# Designing a minibinder against a Sinorhizobium ArsR/SmtB family transcription factor

The target is an ArsR/SmtB family transcription factor from Sinorhizobium.

Target sequence: METSFDVGHASHALGAMAHAHRLLILELLLEREWSVGTLAVRVGLRQATLSQHLAKLRVAGVVQYRREAQTVLYSCRSDFVVRIMDALKKTSMRRC

Starting binder: SIEELKDEIENKTMEVFFEMMEAAKEHPDKYDEISDLMDEFMELVEKILDGNYTEEDIEKLEDFKEKKLSEYVDKVEELIQ

In silico complex, binder last:
């Protein structure tokens, strides 16, 4: 079956987003850069668990990181993620 | 101590998780199945590490560390065989 977009790539990205913690992580990473330590506190996860979630998001190409001195800072600038998150907020409940 | 055992579990968990991740990357046709196992694994480990334990629980935690974690590696190996 031929389609107008890459369903395989989209499926991998959506699969990576399909977890409550990963959606919260993405919402925060869309707002600004975060270190693993500060993000772990914010989402209420152990740093090891957060790193595992970030690894899944990074392999799917929806987040990236950069080094600043001895700190690794994660962010999300994916237009795909922005549009999906906007759609979810419009069709479901808001977060406070 | 319980805290030392939790640290050992966390370290082993990181090893297992990234082994599963590498397998998923090497086997794109099994990626979704392995990725689901990785999510299941992360949720189980978080639940175990958040638990409150006494000295009576040491053997249970040792068993988790020694046996349960390796079961996930075995599951992944079965998928990619």
């Amino acid at each position: 079956m031929e389609t107008s977009f890459d369903v395989g790539h989209a499926s991998h990205a959506l699969g990576a987003m399909a977890h409550a913690h990963r959606l919260l992580i993405l919402e925060l990473l869309l707002e600004r850069e975060w270190s693993v330590g500060t993000l772990a506190v914010r989402v209420g996860l152990r740093q090891a668990t957060l790193s595992q979630h970030l690894a899944k998001l990074r392999v799917a190409g929806v987040v990236q990181y950069r080094r600043e001195a001895q700190t690794v800072l994660y962010s999300c600038r994916s237009d795909f993620v922005v549009r999906i998150m906007d759609a979810l907020k419009k069709t479901s409940m808001r977060r406070c | 101590s319980i805290e030392e055992l939790k640290d050992e579990i966390e370290n082993k968990t990181m090893e297992v998780f990234f082994e599963m991740m590498e397998a998923a990357k090497e086997h794109p046709d099994k990626y979704d199945e392995i990725s689901d196992l990785m999510d299941e694994f992360m949720e189980l480990v978080e639940k175990i590490l958040d638990g409150n334990y006494t000295e009576e629980d040491i053997e249970k935690l040792e068993d988790f560390k020694e046996k349960k974690l390796s079961e996930y590696v075995d599951k992944v190996e079965e998928l990619i065989q």

Every structure and outcome here is computed by a model, and no binding was measured.

## 1. What does Ala24Ile do to the starting binder?

Prediction: a large loss. Ala24, in the binder's first helix, has no steady contact with the target, yet with isoleucine there the model cannot place the binder confidently. The contacts do not explain this, though a bulky, branched side chain may disturb the binder's own packing.

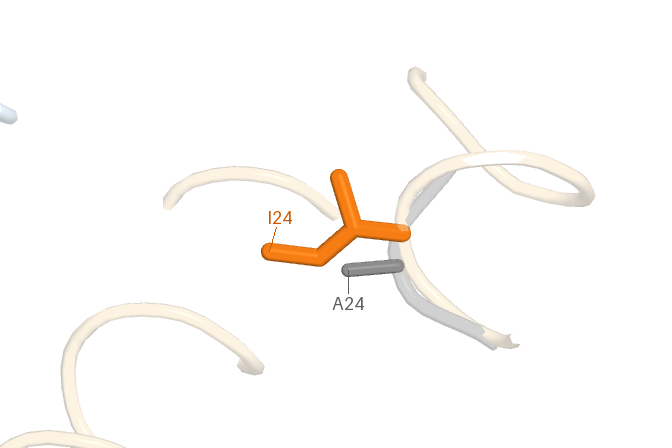
Ala24Ile overlaid on the earlier pose, with the old side chain gray and the new one orange; target residues, blue in these close-ups, are too distant to appear. The close-ups each come from a single predicted structure, whose polar contacts are dashed; the discussion ignores those that don't recur across predictions.

## 2. How does Met14Ala/Met21Ala/Ser35Met fare?

Prediction: the combination is helpful, and becomes the best design so far. In the first helix, Met14 rested against target Ala48 and Gln52, and Met21 against Ala55, Lys56 and Val59. Ala14 only grazes target Ser51, while Ala21 keeps Ala55. In the second helix, Met35 trades serine's hydrogen bonds to target Lys56 for nonpolar contact with Val59.

The binder shifts, giving up a salt bridge from its Asp39 to target Arg22, while its Glu10 gains hydrogen bonds to the backbone of target Gln47 and Ala48. Redistributing bulk may let the helices seat better, but no single substitution can take the credit.

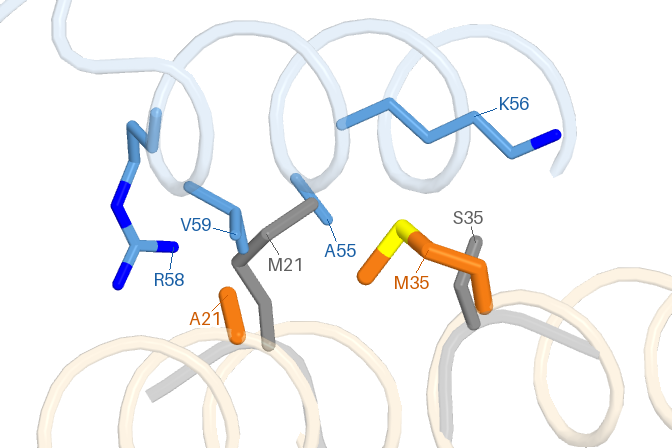
Met21Ala and Ser35Met near target Ala55, Lys56, Arg58 and Val59, with the old binder overlaid on the new pose.

## 3. What happens with Glu10Ile?

Prediction: it is very harmful. Binder Glu10 lies against target Arg46 and Ala48 and hydrogen-bonds to the backbone of Gln47 and Ala48. Isoleucine's side chain cannot form those bonds, which probably explains why no reliable pose emerges.

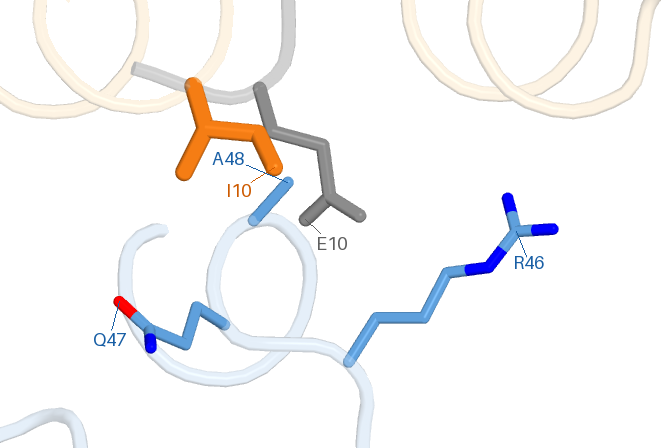
Glu10Ile beside target Arg46, Gln47 and Ala48.

## 4. What is the effect of Leu49Asn?

Prediction: a steep loss, with the binder's placement left uncertain. Leu49, in the second helix, leans on Arg46 in a target loop. Arginine's long hydrocarbon stem offers a surface for leucine, and the shorter, polar asparagine presumably covers it poorly.

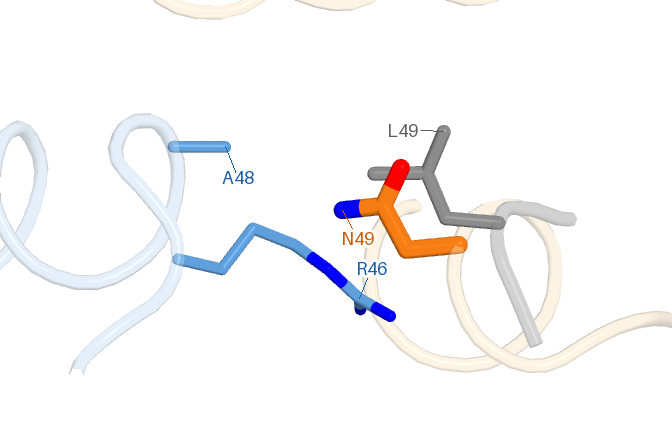
Leu49Asn overlaid on the earlier pose, near target Arg46 and Ala48.

## 5. Where does Glu10Gln/Lys25Pro/Asp39Glu lead?

Prediction: to a large loss and no dependable pose. Gln10 removes the charge from the group that binds the target backbone. Pro25 removes a lysine that touched target Val59 and sat near the like-charged Arg58, but proline also tends to break helices. Glu39 lengthens a side chain that reached target Gln52 and Lys56. Any of these could be responsible.

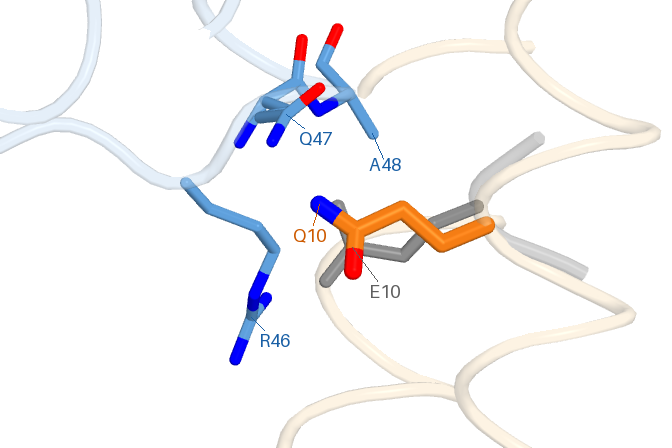
Glu10Gln overlaid on the earlier pose, beside target Arg46, Gln47 and Ala48.

## 6. What about Glu10Lys?

Prediction: this variant is strongly harmful, and the model finds no convincing placement. Lysine cannot take over glutamate's role as a hydrogen-bond acceptor, and it brings a positive charge toward target Arg46. Together with the earlier variants, this suggests that binder position 10 needs an acidic group.

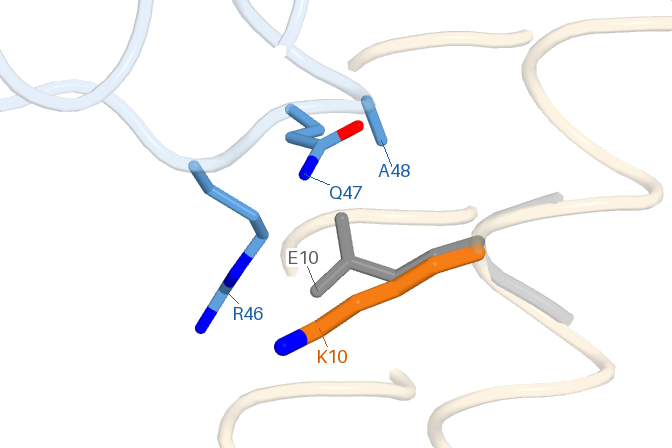
Glu10Lys overlaid on the earlier pose, next to target Arg46, Gln47 and Ala48.

## 7. How does Phe17Met compare?

Prediction: a loss, though not a drastic one. Binder Phe17 sits against target Ser51 and Gln52, and methionine touches the same pair, so the contacts offer little explanation. A flexible chain may hold this spot less precisely than the ring without adding any polar bond in return.

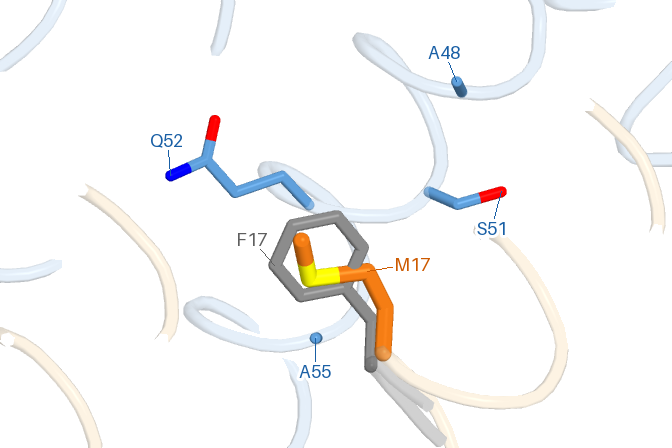
Phe17Met among target Ala48, Ser51, Gln52 and Ala55.

## 8. What comes of Glu22Asp/Tyr31Phe/Glu46Lys?

Prediction: a major loss, with no trustworthy pose. Asp22 shortens the side chain that formed a salt bridge with target Arg58. Phe31 removes the hydroxyl from a ring lying against target His12 and Val59. Lys46 reverses a charge that skimmed target Arg46 and Thr49. Poorer charge pairing is plausible, but the effects cannot be separated.

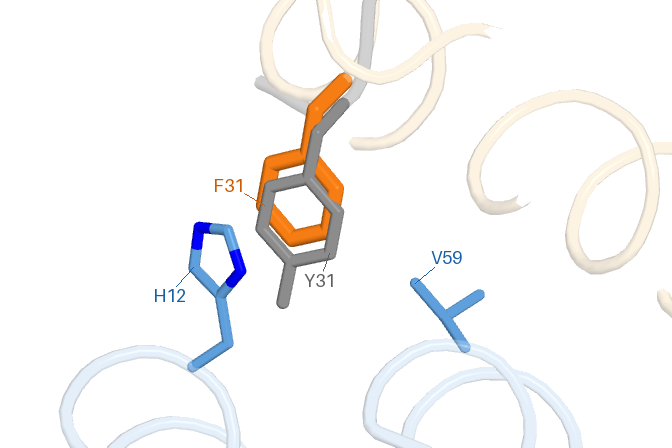
Tyr31Phe beside target His12 and Val59.

## 9. What does Phe18Met/Glu22Arg/Glu46Pro do?

Prediction: the trio is highly harmful, leaving the binding mode unresolved. Met18 replaces a ring that lay against target Arg58 and Tyr65. Arg22 turns the salt bridge with Arg58 into a likely repulsion. Pro46 replaces a residue with only glancing target contact, but may distort the binder's second helix.

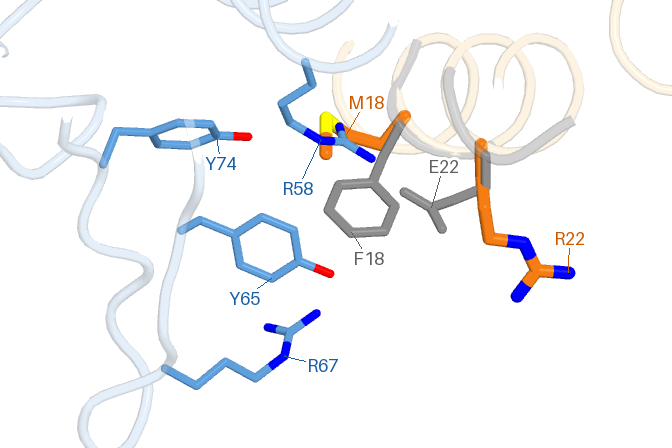
Phe18Met and Glu22Arg overlaid on the earlier pose, near target Arg58, Tyr65, Arg67 and Tyr74.

## 10. How does the binder respond to Asp39Arg?

Prediction: with a large loss. From the second helix, Asp39 hydrogen-bonds to target Gln52 and forms a salt bridge with Lys56. Arginine puts a bigger, positive group opposite that lysine, a likely reason the model no longer settles on a pose.

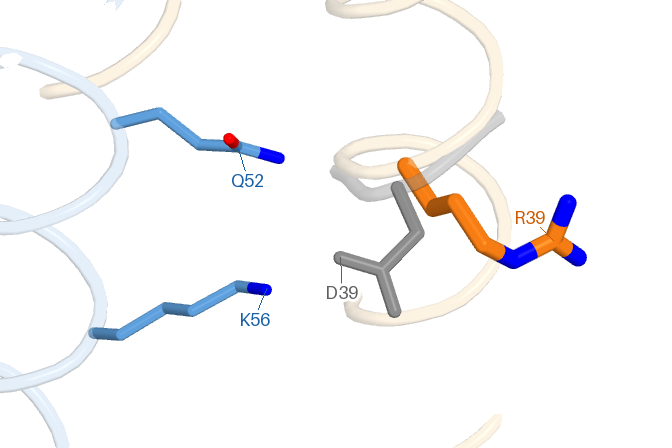
Asp39Arg facing target Gln52 and Lys56.

## 11. What follows from Phe18Gln?

Prediction: a severe loss, with the pose in doubt. Binder Phe18 offers a broad, flat surface to target Arg58 and Tyr65, and aromatic rings pair well with both residue types. Glutamine, like the methionine tried earlier, lacks that ring, which suggests the ring itself matters.

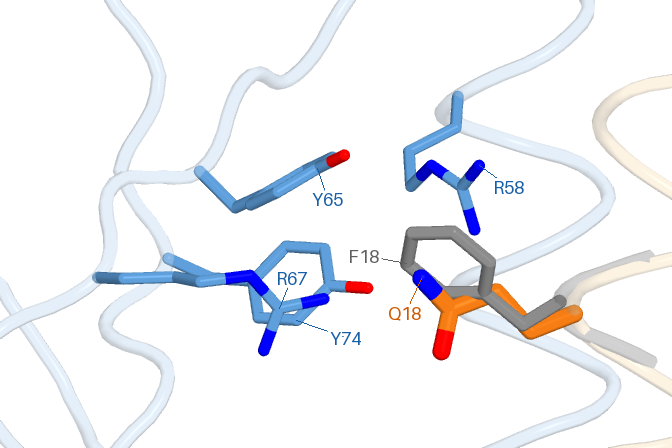
Phe18Gln overlaid on the earlier pose, near target Arg58, Tyr65, Arg67 and Tyr74.

## 12. What difference does Asp36Ser make?

Prediction: it is harmless, with essentially no change. Neither aspartate nor serine at this second-helix position makes lasting contact with the target, so the charge appears dispensable. With nothing gained, Asp36 stays.

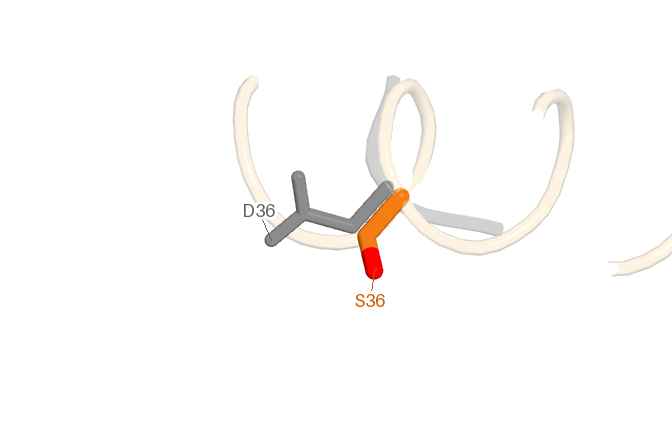
Asp36Ser, with no target residue near enough to be drawn.

## 13. How does Phe17Leu/Met42Phe turn out?

Prediction: the pair is very harmful. Leu17 still meets target Ser51 and Gln52, and Phe42, in the second helix, keeps methionine's contacts with target Ala48, Thr49 and Gln52. A hydrogen bond involving the backbone between binder Met38 and target Gln52 disappears. The new shapes may fit less well around Gln52, but such similar contacts hardly account for the size of the loss.

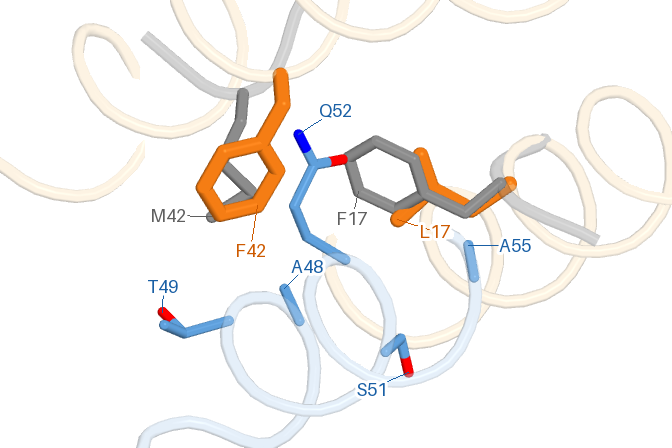
Phe17Leu and Met42Phe around target Ala48, Thr49, Ser51, Gln52 and Ala55.

## 14. What happens with Ala21Lys?

Prediction: a heavy loss, and the binder cannot be placed with confidence. Binder Ala21 sits directly against target Ala55. Methionine fitted here in the starting pose, but the shifted helix may leave less room, and lysine also brings positive charge near target Lys56 and Arg58.

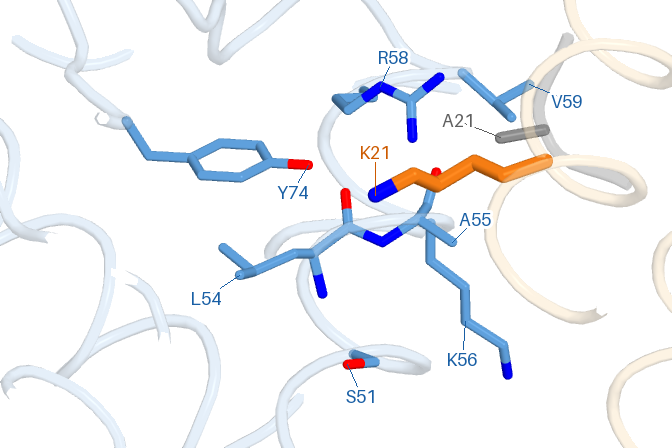
Ala21Lys overlaid on the earlier pose, with nearby target residues including Ala55, Lys56 and Arg58.

## 15. What is the effect of Phe17Tyr/Ala21Ile/Glu46Ala?

Prediction: a large loss, with the binder adopting a different pose. Tyr17 keeps target Ser51, exchanges Gln52 for Ala55 and hydrogen-bonds to Tyr74. Ile21 loses alanine's contact with Ala55, and binder Ala46 ends up against target Val59, far from its former neighbors. Added bulk on the first helix may force the move, and the new hydrogen bond does not make up for it.

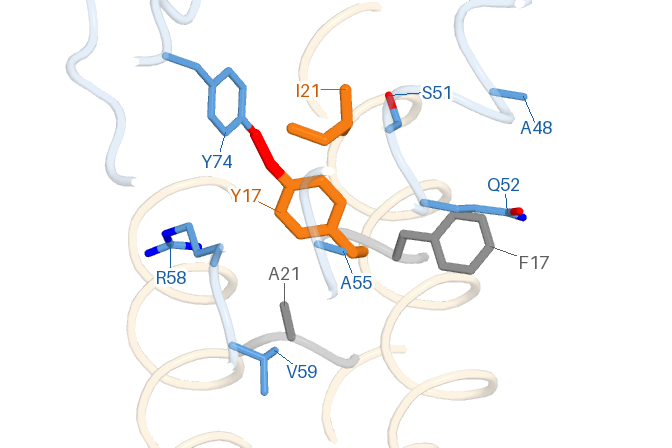
Phe17Tyr and Ala21Ile, with target residues including Ser51, Ala55 and Tyr74.

## 16. Where does Ala24Arg/Asp50Glu lead?

Prediction: it is strongly harmful and yields no reliable pose. In the best design so far, Ala24 touches target Val59, and arginine may crowd that spot, as isoleucine perhaps crowded its surroundings earlier. Glu50 keeps the charge that paired Asp50 with target Arg46 but changes its reach. Either could contribute.

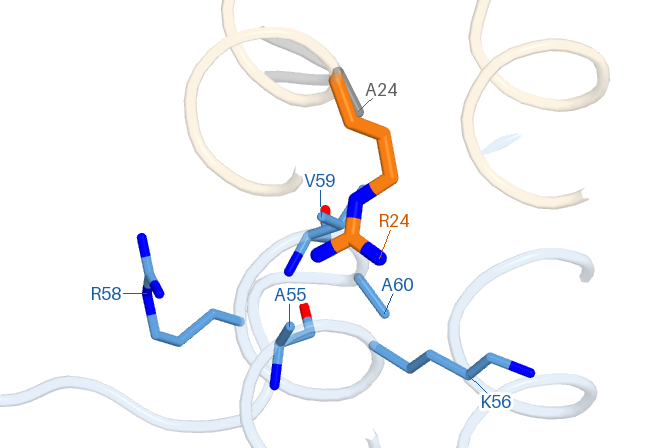
Ala24Arg overlaid on the earlier pose, near target Ala55, Lys56, Arg58, Val59 and Ala60.

## 17. What does Tyr31Glu do?

Prediction: a gain, making this the best design so far. Tyr31, in the second helix, lay against target His12 and Val59. Glutamate keeps both contacts and adds a hydrogen bond to His12, probably because its carboxylate is a good acceptor for histidine.

Elsewhere, binder Glu10 forms a salt bridge with target Arg46, binder Asn11 hydrogen-bonds to Gln47, and binder Ala21 reaches Arg58. Glu10 no longer packs against target Ala48, and the hydrogen bond between binder Met38 and target Gln52 is lost.

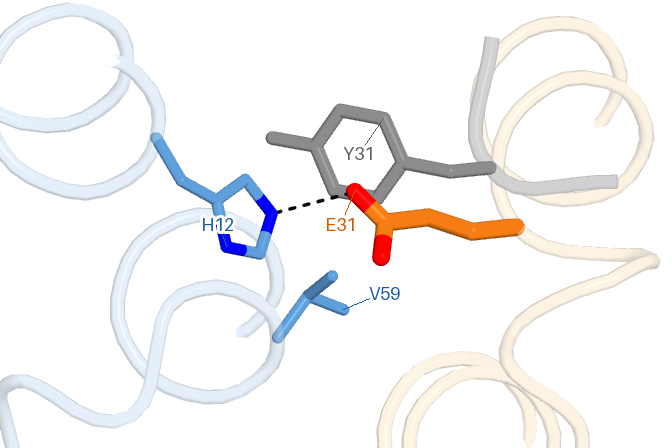
Tyr31Glu beside target His12 and Val59.

## 18. How does Ala21His fare?

Prediction: the substitution is very harmful, leaving the placement uncertain. Binder Ala21 now nestles against target Ala55 and Arg58, where a rigid ring probably cannot fit. Since the pose shifted, every larger residue tried here has been part of a losing variant.

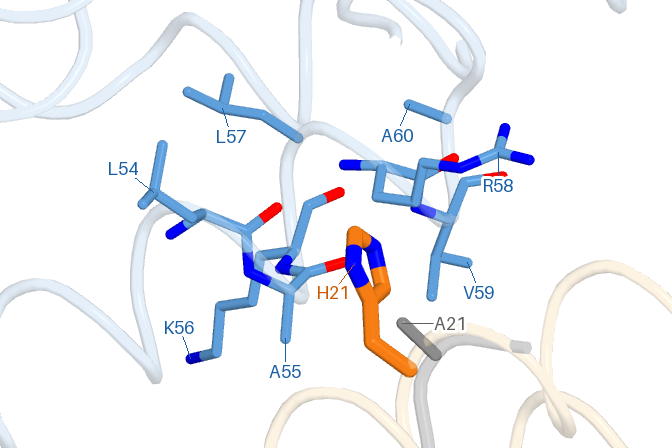
Ala21His overlaid on the earlier pose, alongside target Leu54 through Ala60.

## 19. What comes of Glu10Asp/Phe17Asn?

Prediction: the pair is helpful, and both substitutions are kept. Asp10 gives up the salt bridge to target Arg46 but retains the hydrogen bonds to the backbone of Gln47 and Ala48. Where Phe17 lay against target Ser51, Gln52 and Ala55, Asn17 hydrogen-bonds to Ser51 and the backbone of Ala48.

Binder Ala14 now touches target Gln47 and binder Met35 reaches Ala55, while binder Ala24 leaves Val59. Short polar side chains may let the first helix sit snugly, although neither substitution was tried alone.

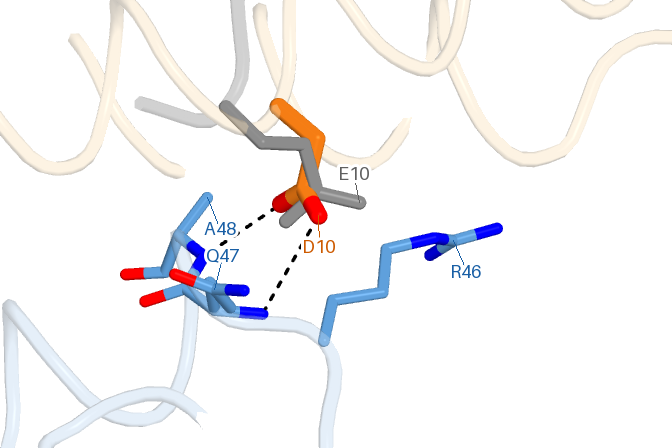
Glu10Asp beside target Arg46, Gln47 and Ala48.

## What does this target want from a binder?

The best design overall is variant 19, which carries Glu10Asp/Met14Ala/Phe17Asn/Met21Ala/Tyr31Glu/Ser35Met. It represents a large predicted gain over the start, with a confidently modelled interface.

Final binder: SIEELKDEIDNKTAEVNFEMAEAAKEHPDKEDEIMDLMDEFMELVEKILDGNYTEEDIEKLEDFKEKKLSEYVDKVEELIQ

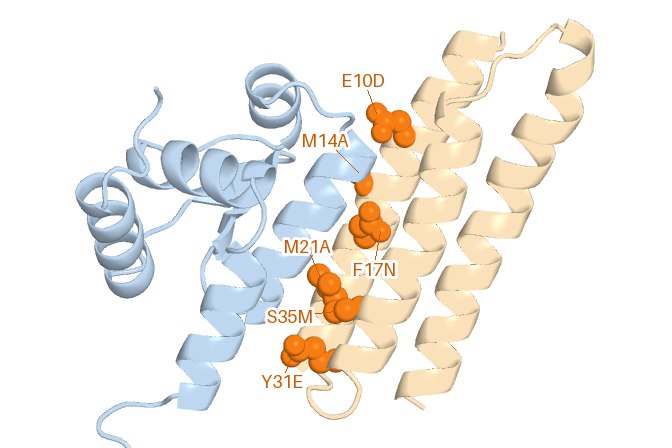
The final complex, with the target pale blue, the binder pale orange and side chains that differ from the start as orange spheres.

On the binder's first helix, the predictions favor an acidic residue at position 10 for the backbone of target Gln47 and Ala48, paired with a small hydrogen-bonding asparagine at 17 for Ser51. They favor alanine at 14, 21 and 24, and an aromatic ring at 18 against target Arg58 and Tyr65. Binder Glu22 complements that ring with a salt bridge to Arg58.

On the second helix, they favor glutamate at 31 for target His12, and aspartates at 39 and 50 opposite target Lys56 and Arg46. Methionines at binder positions 35, 38 and 42 cover the target helix from Ala48 to Val59, and binder Leu49 rests on Arg46. Support is most direct at 10, 18, 21, 24, 31, 39 and 49, where single substitutions were tried.

The predictions argue against positive charge at binder positions 10 and 39, bulk at 21 and 24 in this pose, and polar replacements such as glutamine at 18 or asparagine at 49. Prolines within the helices also look risky, though they appeared only alongside other substitutions.